A binder for this target has to cope with a patchwork of charge. Acidic and basic side chains alternate across the site, with a few small greasy patches and exposed stretches of backbone between them. A side chain that satisfies one target residue can easily sit too close to another of the wrong charge.

The target is the N-terminal domain-containing protein NifU, from an Acidobacteriota bacterium, part of the NIF system that assembles iron-sulfur clusters. The binder is a nanobody, a single antibody domain that makes contact mainly through three loops, CDR1, CDR2 and CDR3. The structures and binding effects described here are all computed, and only experiments could confirm them.

Target sequence: MNIDPIYQEVILDHYKNPRNCKDIEGISEKGHNASCGDKVEVIAKIEGDKIEDLSVCTKGCAICTASGSIMSEKVKGMNVKEVEEFIEKVKKYLKGELPEDEFKDIFELQALSGVRKLPVRIKCALLPWITLENTLKQNK

Starting nanobody: QVQLVESGGGLVRTGGSLRLSCAASGSIISRKNVKWYRQAPGLQREWIATIGRSGRTYYASSVEGRFTGSRENEETVYLYLNNLEPEDTAVYYCEVSDPPLFEDYWGQGTQVTVSS

This is the structural model for those sequences.
């Protein structure tokens, strides 16, 4: 099973150069995948109804790290309600419950499409998104 | 090396108030978000409040309006518990994390007991 070289390059870039891992003020949550040992911490600075700033730190495999890094760039600055809806869509996508081309216009998410064929890696890709979802539940 | 110490717990009647404090050696408290958790017997540890380093506060719905967090000096974060109810009985913990290093620092906890 071969992943398109351009998608491998995106994953590798985000793995080697994770975006938005920093110590900021905000609500936070930790995520852990006992099966592969991946860990994630998300901090969200919420102003009104927007994610004003976001930190996503990962310790784990390349897929978890790349997924968290991509997530951080995509959702930063978005409205919280829109992010919650987007998380649900991404979760379905990674589980194979949406068409493979659902995110054809979002190149970085399309780069994660190969995970849908690797059941063991689906949990790795989901962990940052689940962790952000749980973080946002603290926002009331 | 950070050591967190909670204090201010005790026994109070329903409707009473307590002030919990979270202190650390050095000035780490002033530069970090401080989270408060509680754990009642037989239950999972529950997040209840976050006091950001700027003083902005976040609360779980179960305590909002009754509990107030504040930063009154650089060394200590407080959690004011008002209108206490028997279901607030728990050990209360404060926590500070260092996300890039994946290190968490916890206090030993302080017992709050609310009698009928």
């Amino acid at each position: 099973m071969n992943i398109d070289p351009i998608y491998q390059e995106v994953i590798l870039d985000h793995y080697k150069n994770p975006r938005n891992c920093k110590d900021i003020e905000g609500i936070s949550e930790k995520g852990h995948n006992a099966s592969c040992g991946d860990k994630v911490e998300v901090i969200a600075k919420i102003e009104g109804d927007k994610i004003e700033d976001l930190s996503v730190c990962t310790k784990g495999c390349a897929i978890c790290t790349a997924s968290g890094s991509i997530m951080s760039e995509k959702v930063k600055g978005m409205n919280v309600k829109e992010v919650e809806e987007f998380i649900e869509k991404v979760k379905k996508y990674l589980k194979g419950e949406l068409p493979e081309d659902e995110f054809k216009d979002i190149f970085e998410l399309q780069a994660l499409s190969g995970v849908r064929k690797l059941p063991v890696r689906i949990k790795c890709a989901l962990l940052p998104w689940i962790t952000l979802e749980n973080t946002l539940k603290q926002n009331k | 090396q950070v050591q967190l110490v909670e204090s201010g717990g005790g026994l109070v009647r329903t409707g009473g108030s307590l002030r919990l404090s979270c202190a650390a050696s050095g000035s780490i408290i002033s530069r970090k978000n401080v989270k408060w958790y509680r754990q009642a017997p037989g239950l999972q540890r529950e997040w209840i409040a976050t006091i950001g380093r700027s003083g902005r506060t976040y609360y779980a719905s179960s305590v909002e309006g009754r509990f107030t967090g504040s930063r009154e000096n650089e060394e200590t974060v407080y959690l004011y518990l008002n209108n206490l109810e028997p279901e607030d009985t728990a050990v209360y913990y404060c926590e500070v994390s260092d996300p890039p290093l994946f290190e968490d620092y916890w206090g030993q906890g302080t017992q709050v007991t609310v009698s009928s």

Residues are numbered sequentially along each chain, not by an antibody scheme. On the target, the loop from Cys21 to Gly26 carries Asp23 and Glu25. The neighboring strands present Lys30, Lys39, Glu41, Glu47 and Lys59. In the starting model, CDR1 and CDR2 mostly faced the loop, while CDR3 reached across to the strands. Each variant below was compared with the parent sequence, meaning the best design so far.

### Variant 1: Y58T

When Y58T was modeled, the complex with the target was destabilized. Binder Tyr58, in CDR2, had packed against target Gly26 and Ile27, where the acidic loop runs into a strand. No trustworthy bound arrangement emerged for the threonine version, so its new contacts can't be described. Threonine is smaller and has no aromatic ring, so it probably covered this patch less well. The parent kept Tyr58.

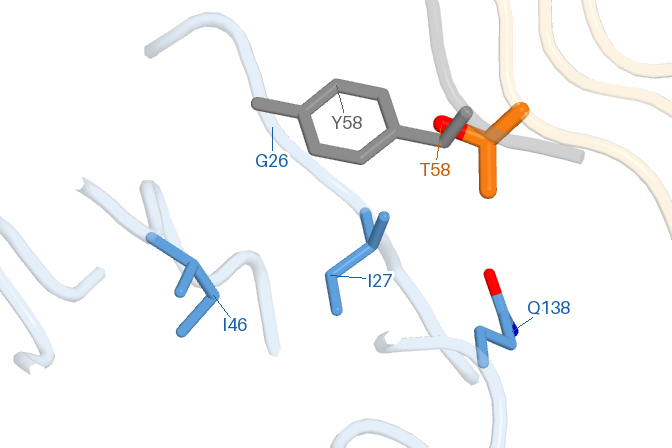
Y58T in close-up, with the old side chain in gray, the new one in orange and target residues Gly26, Ile27, Ile46 and Gln138 in blue. Each close-up shows one of several predicted models, with close polar atoms joined by dashes; only those that persist from model to model count as bonds in the text.

### Variant 2: S54P

With S54P, this binder was predicted to grip the target much worse. Ser54, also in CDR2, had bonded to target Glu25 twice, once through its backbone and once through its side chain. The model gave no reliable placement for the proline. Proline has no hydroxyl group and its ring restricts the backbone, so it was likely a poor substitute for both hydrogen bonds. Ser54 stayed.

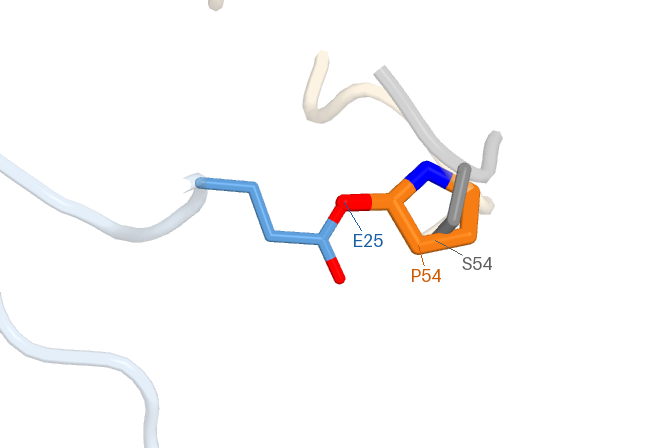
S54P in close-up beside target Glu25.

### Variant 3: R53E

The binder with R53E was expected to bind the target about as avidly as the parent sequence. This substitution reversed the charge of a CDR2 residue facing the acidic loop. Arg53 had used its side chain to hydrogen-bond to the backbone of target Asp23 and to pack on Ile24, and its own backbone had bonded to Glu25. Glu53 kept only the backbone bond to Glu25, while binder Asn33 gained a side-chain bond to the backbone of Gly26. An acid beside Asp23 and Glu25 might have been expected to cost more, and the contacts don't fully explain why it didn't. With no predicted gain, Arg53 was retained.

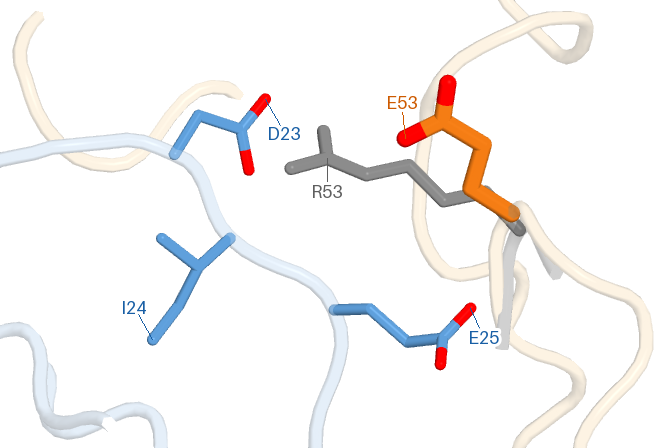
R53E in close-up, with target residues Asp23, Ile24 and Glu25.

### Variant 4: S97T + P99H + D104S

Set against the parent sequence, the CDR3 variant S97T + P99H + D104S came out better in the predictions. Ser97 had hydrogen-bonded to target Glu41, and Thr97 made only slight contact there. Pro99 had packed on Asp23, Glu41 and Ile43, whereas His99 packed on Lys22 and Asp23. Asp104 had formed a salt bridge with Lys30 but also sat near the like-charged Glu41, and Ser104 gave up both the attraction and the repulsion.

Elsewhere, binder Tyr37 now packed on Lys30 and Trp47 on Ser28, while Pro100 lost its packing on Cys21. Relief of the clash between Asp104 and Glu41 may have helped, but the three changes came together and none can be credited alone. All three were carried forward.

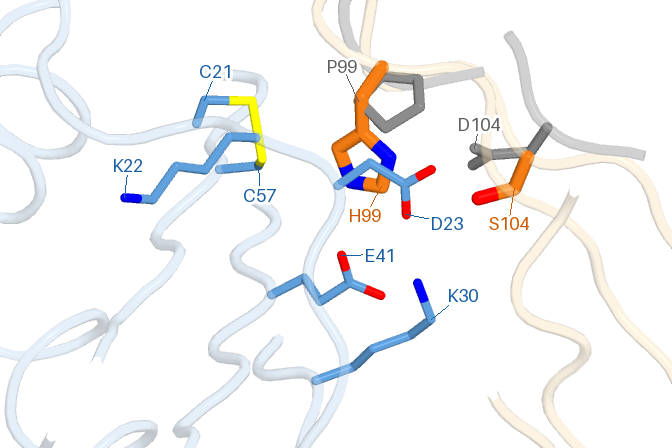
P99H and D104S in close-up, with the earlier binder laid onto the new pose and target residues Cys21, Lys22, Asp23, Lys30, Glu41 and Cys57 shown.

### Variant 5: H99N

With H99N, the predicted association of the binder with the target seemed to improve. His99 had packed on target Lys22 and Asp23. Asn99 kept those contacts and added packing on Cys21 and Cys57, a side-chain hydrogen bond to the backbone of Lys22, and another to Glu41. Binder Pro100 also regained its packing on Cys21. A compact, uncharged amide can hydrogen-bond in more than one direction, which probably suited this crowded polar spot. Asn99 joined the parent sequence.

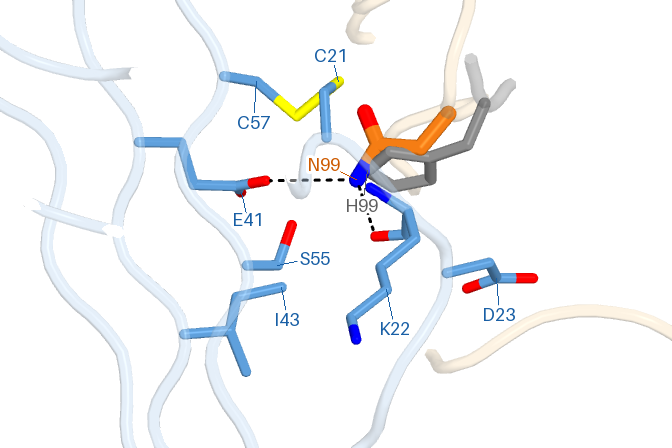
H99N in close-up, with target residues Cys21, Lys22, Asp23, Glu41, Ile43, Ser55 and Cys57.

### Variant 6: K32T

When K32T was modeled, the complex with the target was strongly destabilized. Lys32, in CDR1, had formed a salt bridge with target Asp23, and Thr32 found no lasting partner on the target. Binder Asn33 also lost its bond to Asp23, Lys35 its salt bridge with Glu41, and Tyr37 its packing on Lys30. A few new bonds to target backbone appeared, including one from Lys35 to Ser28. Loss of a positive charge facing an acidic residue is a plausible cause. Lys32 was kept.

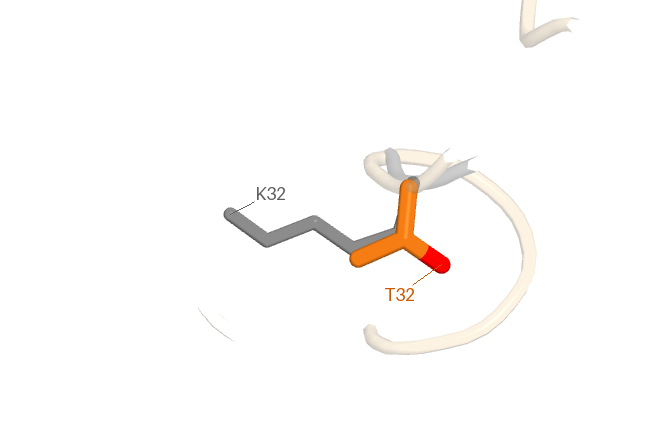
K32T in close-up, with the earlier binder laid onto the new pose and no target residue near enough to be drawn.

### Variant 7: R53Y

With R53Y, this binder was predicted to grip the target much worse. In the current parent, Arg53 formed a salt bridge with target Asp23 while its backbone bonded to Glu25. Tyr53 kept the backbone bond and packed on Ile24 and Glu25, but the salt bridge was gone. Contacts from binder Asn33 to Asp23, Lys35 to Glu41 and Tyr37 to Lys30 disappeared too. Lost charge pairing can't be the whole story, because R53E, tried in an earlier parent, was tolerated. The wider loss of contacts may matter more. Arg53 remained.

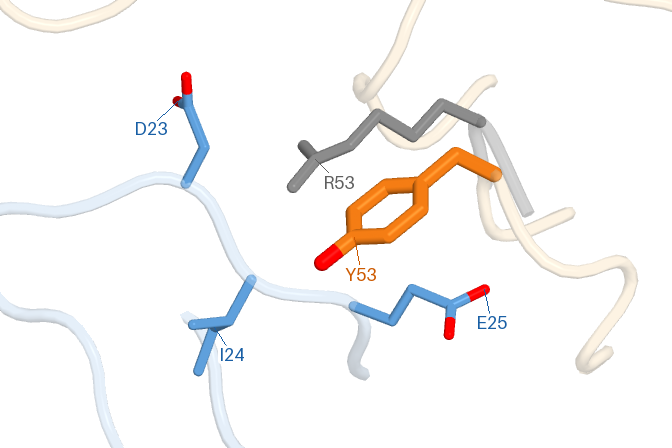
R53Y in close-up, with target residues Asp23, Ile24 and Glu25.

### Variant 8: N99P

The binder with N99P was expected to bind the target far less avidly than the parent sequence. This put back the proline of the starting design, now among the other CDR3 changes. Pro99 packed on target Asp23, Glu41 and Ile43, as it had at the start, but the hydrogen bonds from Asn99 to Glu41 and to the backbone of Lys22 were lost. So was the salt bridge between binder Lys35 and Glu41. Proline has no side-chain amide to replace those bonds, which probably contributed. Asn99 was kept.

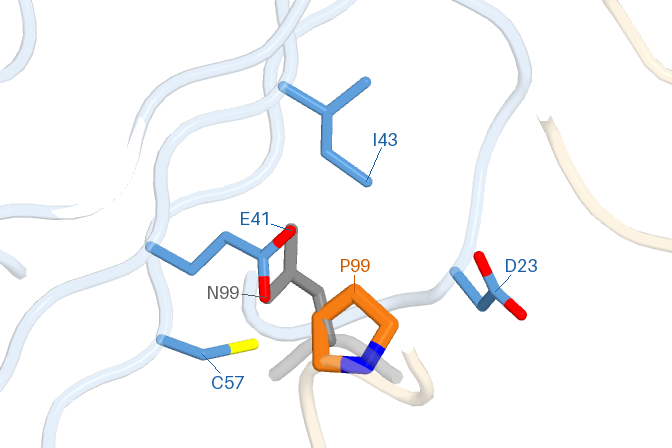
N99P in close-up, with the earlier binder laid onto the new pose and target residues Asp23, Glu41, Ile43 and Cys57 shown.

### Variant 9: K35G

Compared with the parent sequence, K35G was ranked far worse by the predictions. Lys35, at the end of CDR1, had formed a salt bridge with target Glu41. Glycine has no side chain with which to replace it, and the modeling found no dependable binding position for the variant. Losing the positive charge opposite Glu41 is the likeliest reason. Lys35 stayed in place.

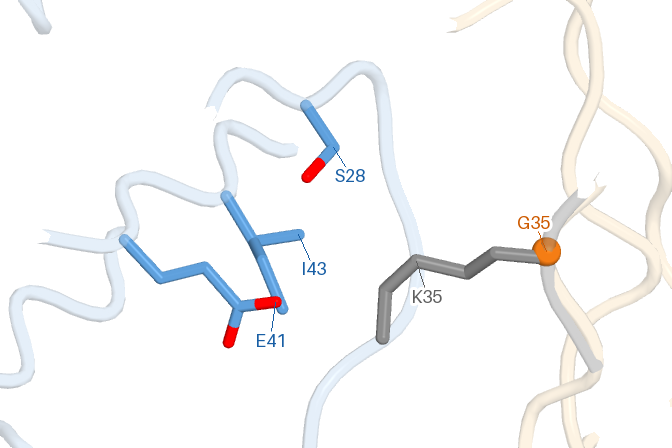
K35G in close-up, with the variant laid onto the earlier design's pose and target residues Ser28, Glu41 and Ile43 shown.

### Variant 10: N33W

With N33W, the predicted association of the binder with the target seemed to deteriorate sharply. The side chain of Asn33, in CDR1, had hydrogen-bonded to target Asp23 and to the backbone of Ile24. Tryptophan is far larger and lacks the amide group, so it was probably both too bulky and poorly matched to these polar partners. How it might sit against the target remained unclear in the model. Asn33 was retained.

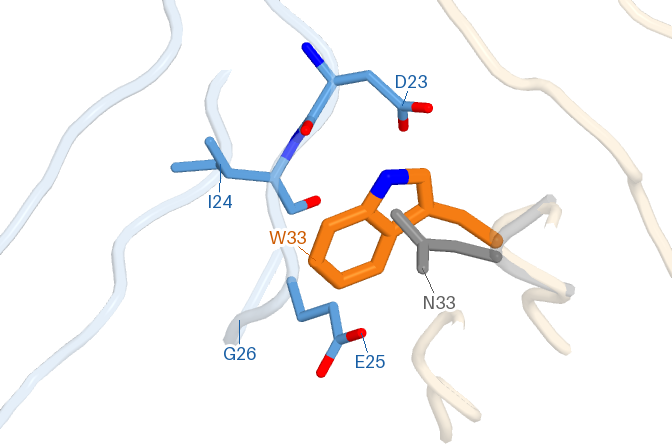
N33W in close-up, with the variant laid onto the earlier design's pose and target residues Asp23, Ile24, Glu25 and Gly26 shown.

### Variant 11: S54R + Y58R + S104G

When S54R + Y58R + S104G was modeled, the complex with the target was strongly destabilized. Ser54 had bonded to target Glu25 through both backbone and side chain. Tyr58 had hydrogen-bonded to Glu25 and packed on it and Gly26, and Ser104 had hydrogen-bonded to Lys30. Two arginines near an acidic residue might look attractive, but no credible complex emerged. The substitutions removed well-fitted polar and aromatic groups together, so the damage can't be assigned to any one of them. None was adopted.

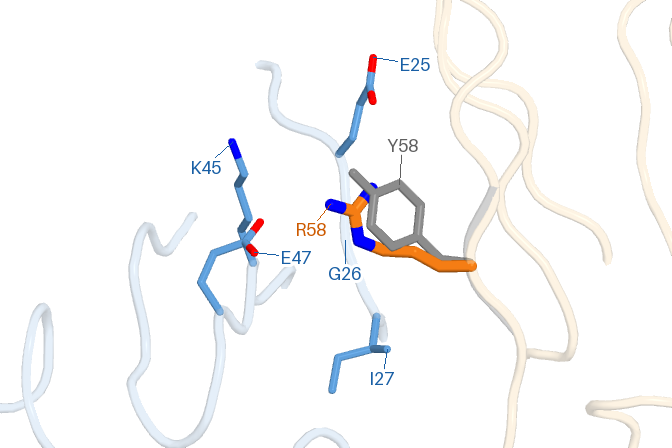
Y58R in close-up, with the variant laid onto the earlier design's pose and target residues Glu25, Gly26, Ile27, Lys45 and Glu47 shown.

### Variant 12: S54P, in the newer parent

With S54P, now tested alongside the changed CDR3, this binder was again predicted to grip the target much worse. Ser54 still made its backbone and side-chain hydrogen bonds to target Glu25, and the proline version still had no well-defined bound pose. The same inference holds: proline lacks the hydroxyl and constrains the backbone. Ser54 was kept.

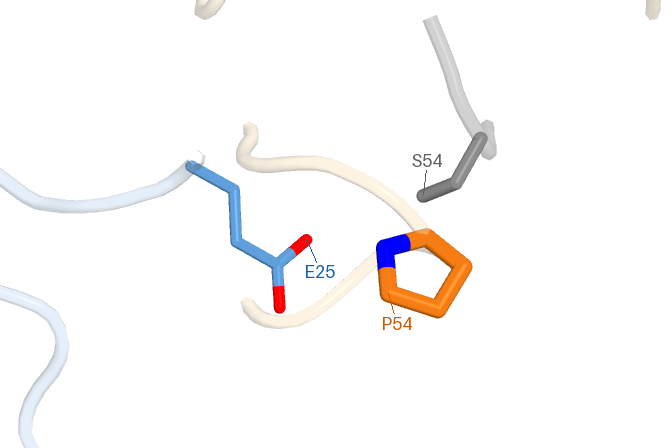
S54P in close-up beside target Glu25, in the updated parent.

### Variant 13: G52L

The binder with G52L was expected to bind the target less avidly than the parent sequence. Gly52, in CDR2, had made only slight contact with target Glu25. Leu52 packed on Glu25, Gly26 and Ile27, yet the whole binder shifted. Asn33 lost its bonds to Asp23 and the backbone of Ile24, and Lys35 exchanged its salt bridge with Glu41 for one with Glu29. The extra bulk probably pushed better-placed neighbors aside. Gly52 remained.

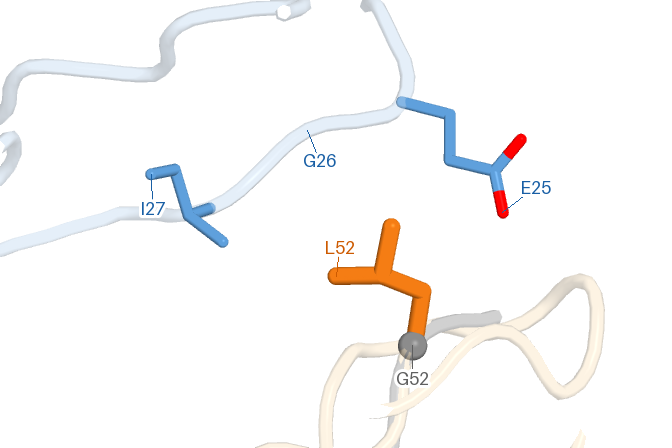
G52L in close-up, with the earlier binder laid onto the new pose and target residues Glu25, Gly26 and Ile27 shown.

### Variant 14: Y59L

Set against the parent sequence, Y59L came out worse in the predictions. Tyr59, at the edge of CDR2, had only grazed target Ile27 and Gln138, and Leu59 just grazed Gln138. Larger changes occurred elsewhere: binder Lys35 lost its salt bridge with Glu41, Asn33 its bond to Asp23, and Tyr37 its packing on Lys30. The direct contacts of residue 59 don't explain the result, though its tyrosine may help support the neighboring loops. Tyr59 stayed.

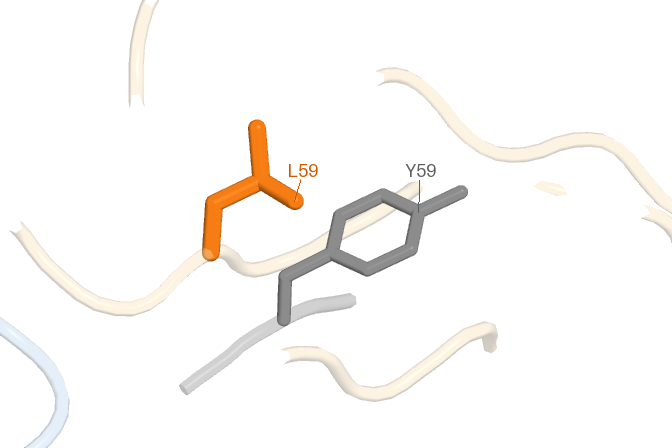
Y59L in close-up, with no target residue near enough to be drawn.

### Variant 15: T97G

With T97G, the predicted association of the binder with the target seemed to deteriorate sharply. In the current parent, Thr97 in CDR3 hydrogen-bonded to target Lys30. Glycine offers no hydroxyl for that bond and makes the loop more flexible, either of which could have hurt. The model could not place the variant with confidence. Thr97 was kept.

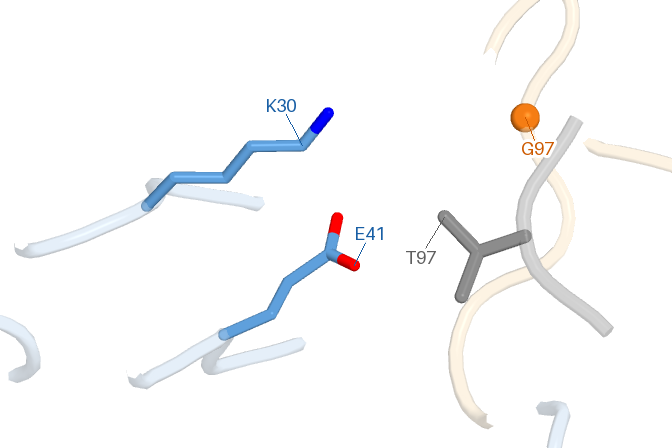
T97G in close-up, with target residues Lys30 and Glu41.

### Variant 16: L101R

When L101R was modeled, the complex with the target was stabilized. Leu101, in CDR3, had only brushed target Lys59, and Arg101 did the same. The one other listed change was a loss, the salt bridge between binder Arg53 and Asp23. The contacts therefore don't explain the gain, and an arginine near a lysine offers no obvious attraction. Arg101 was carried forward all the same.

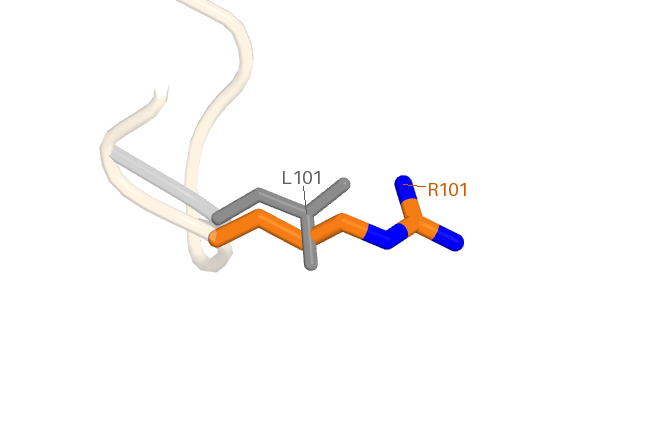
L101R in close-up, with no target residue near enough to be drawn.

### Variant 17: G52E + R53K + F102R

With G52E + R53K + F102R, this binder was predicted to grip the target much worse. Gly52 and Arg53 had made only slight contact with target Glu25. Phe102, in CDR3, was far more involved: it packed across Lys39, Val40, Glu41, Cys57, Thr58 and Lys59, and its backbone bonded to Lys59. No convincing pose was found for the variant. Arginine at 102 would bring positive charge toward two lysines, a likely problem, but the three changes were not tested separately. All were dropped.

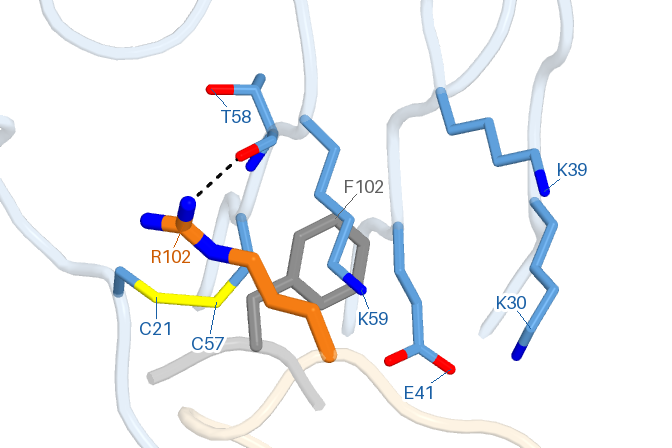
F102R in close-up, with target residues Cys21, Lys30, Lys39, Glu41, Cys57, Thr58 and Lys59.

### Variant 18: F102W

The binder with F102W was expected to bind the target less avidly than the parent sequence. Trp102 kept the packing of Phe102, added contact with target Cys21 and gained a hydrogen bond to Glu41. But binder Asn99 lost its packing on Cys21 and its bond to the backbone of Lys22, and Pro100 lost its own packing on Cys21. The larger ring system probably crowded out these neighbors. Phe102 was retained.

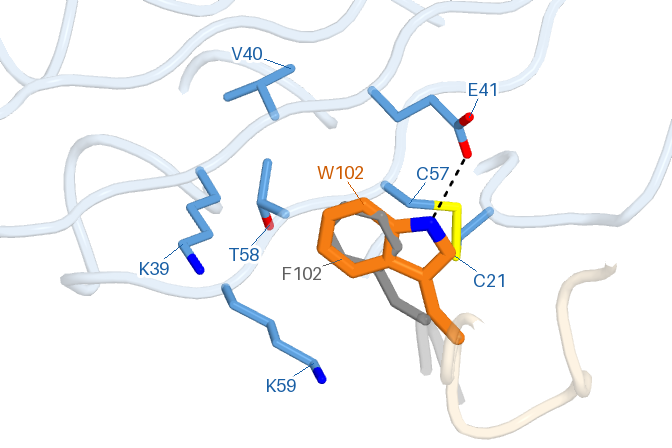
F102W in close-up, with target residues Cys21, Lys39, Val40, Glu41, Cys57, Thr58 and Lys59.

### The final design

The best design combined S97T + P99N + L101R + D104S relative to the starting nanobody, and was predicted to bind far better than it.

Final nanobody: QVQLVESGGGLVRTGGSLRLSCAASGSIISRKNVKWYRQAPGLQREWIATIGRSGRTYYASSVEGRFTGSRENEETVYLYLNNLEPEDTAVYYCEVTDNPRFESYWGQGTQVTVSS

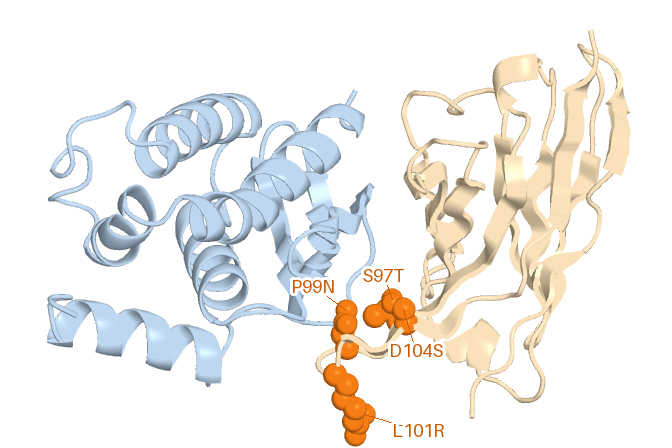
The whole final complex, with the target in pale blue, the binder in pale orange and the side chains that differ from the start shown as orange spheres.

### What this target wants from a binder

The predictions favor matching the charge pattern closely. In CDR1, they favor lysine at 32 and 35, facing target Asp23 and Glu41, although the Lys32 contact is not among those listed for the final model. Between them, position 33 favors asparagine, a modest polar side chain that can reach the backbone of Ile24.

In CDR2, serine at 54 suits Glu25, and proline there was unfavorable in both parents tested. Tyrosine is favored at 58, where it packs beside Glu25 and Gly26, and glycine at 52 leaves room for its neighbors. Position 53 is harder to read: glutamate was tolerated in an early parent, tyrosine was not in a later one.

In CDR3, asparagine at 99 was preferred to histidine and proline, and phenylalanine at 102 covered the strands around Val40 and Cys57 better than the larger tryptophan. Threonine at 97 was favored over glycine. Serine at 104 belongs to a successful combination, so its own value is unproven, and arginine at 101 helped for reasons the contacts don't reveal.

What to avoid, on these predictions, is removing the CDR1 lysines, placing proline at 54 or 99, or adding bulk at 33, 52 or 102. New contacts alone are a poor guide: G52L and F102W both gained packing, yet both disturbed neighboring contacts and were predicted to bind less well.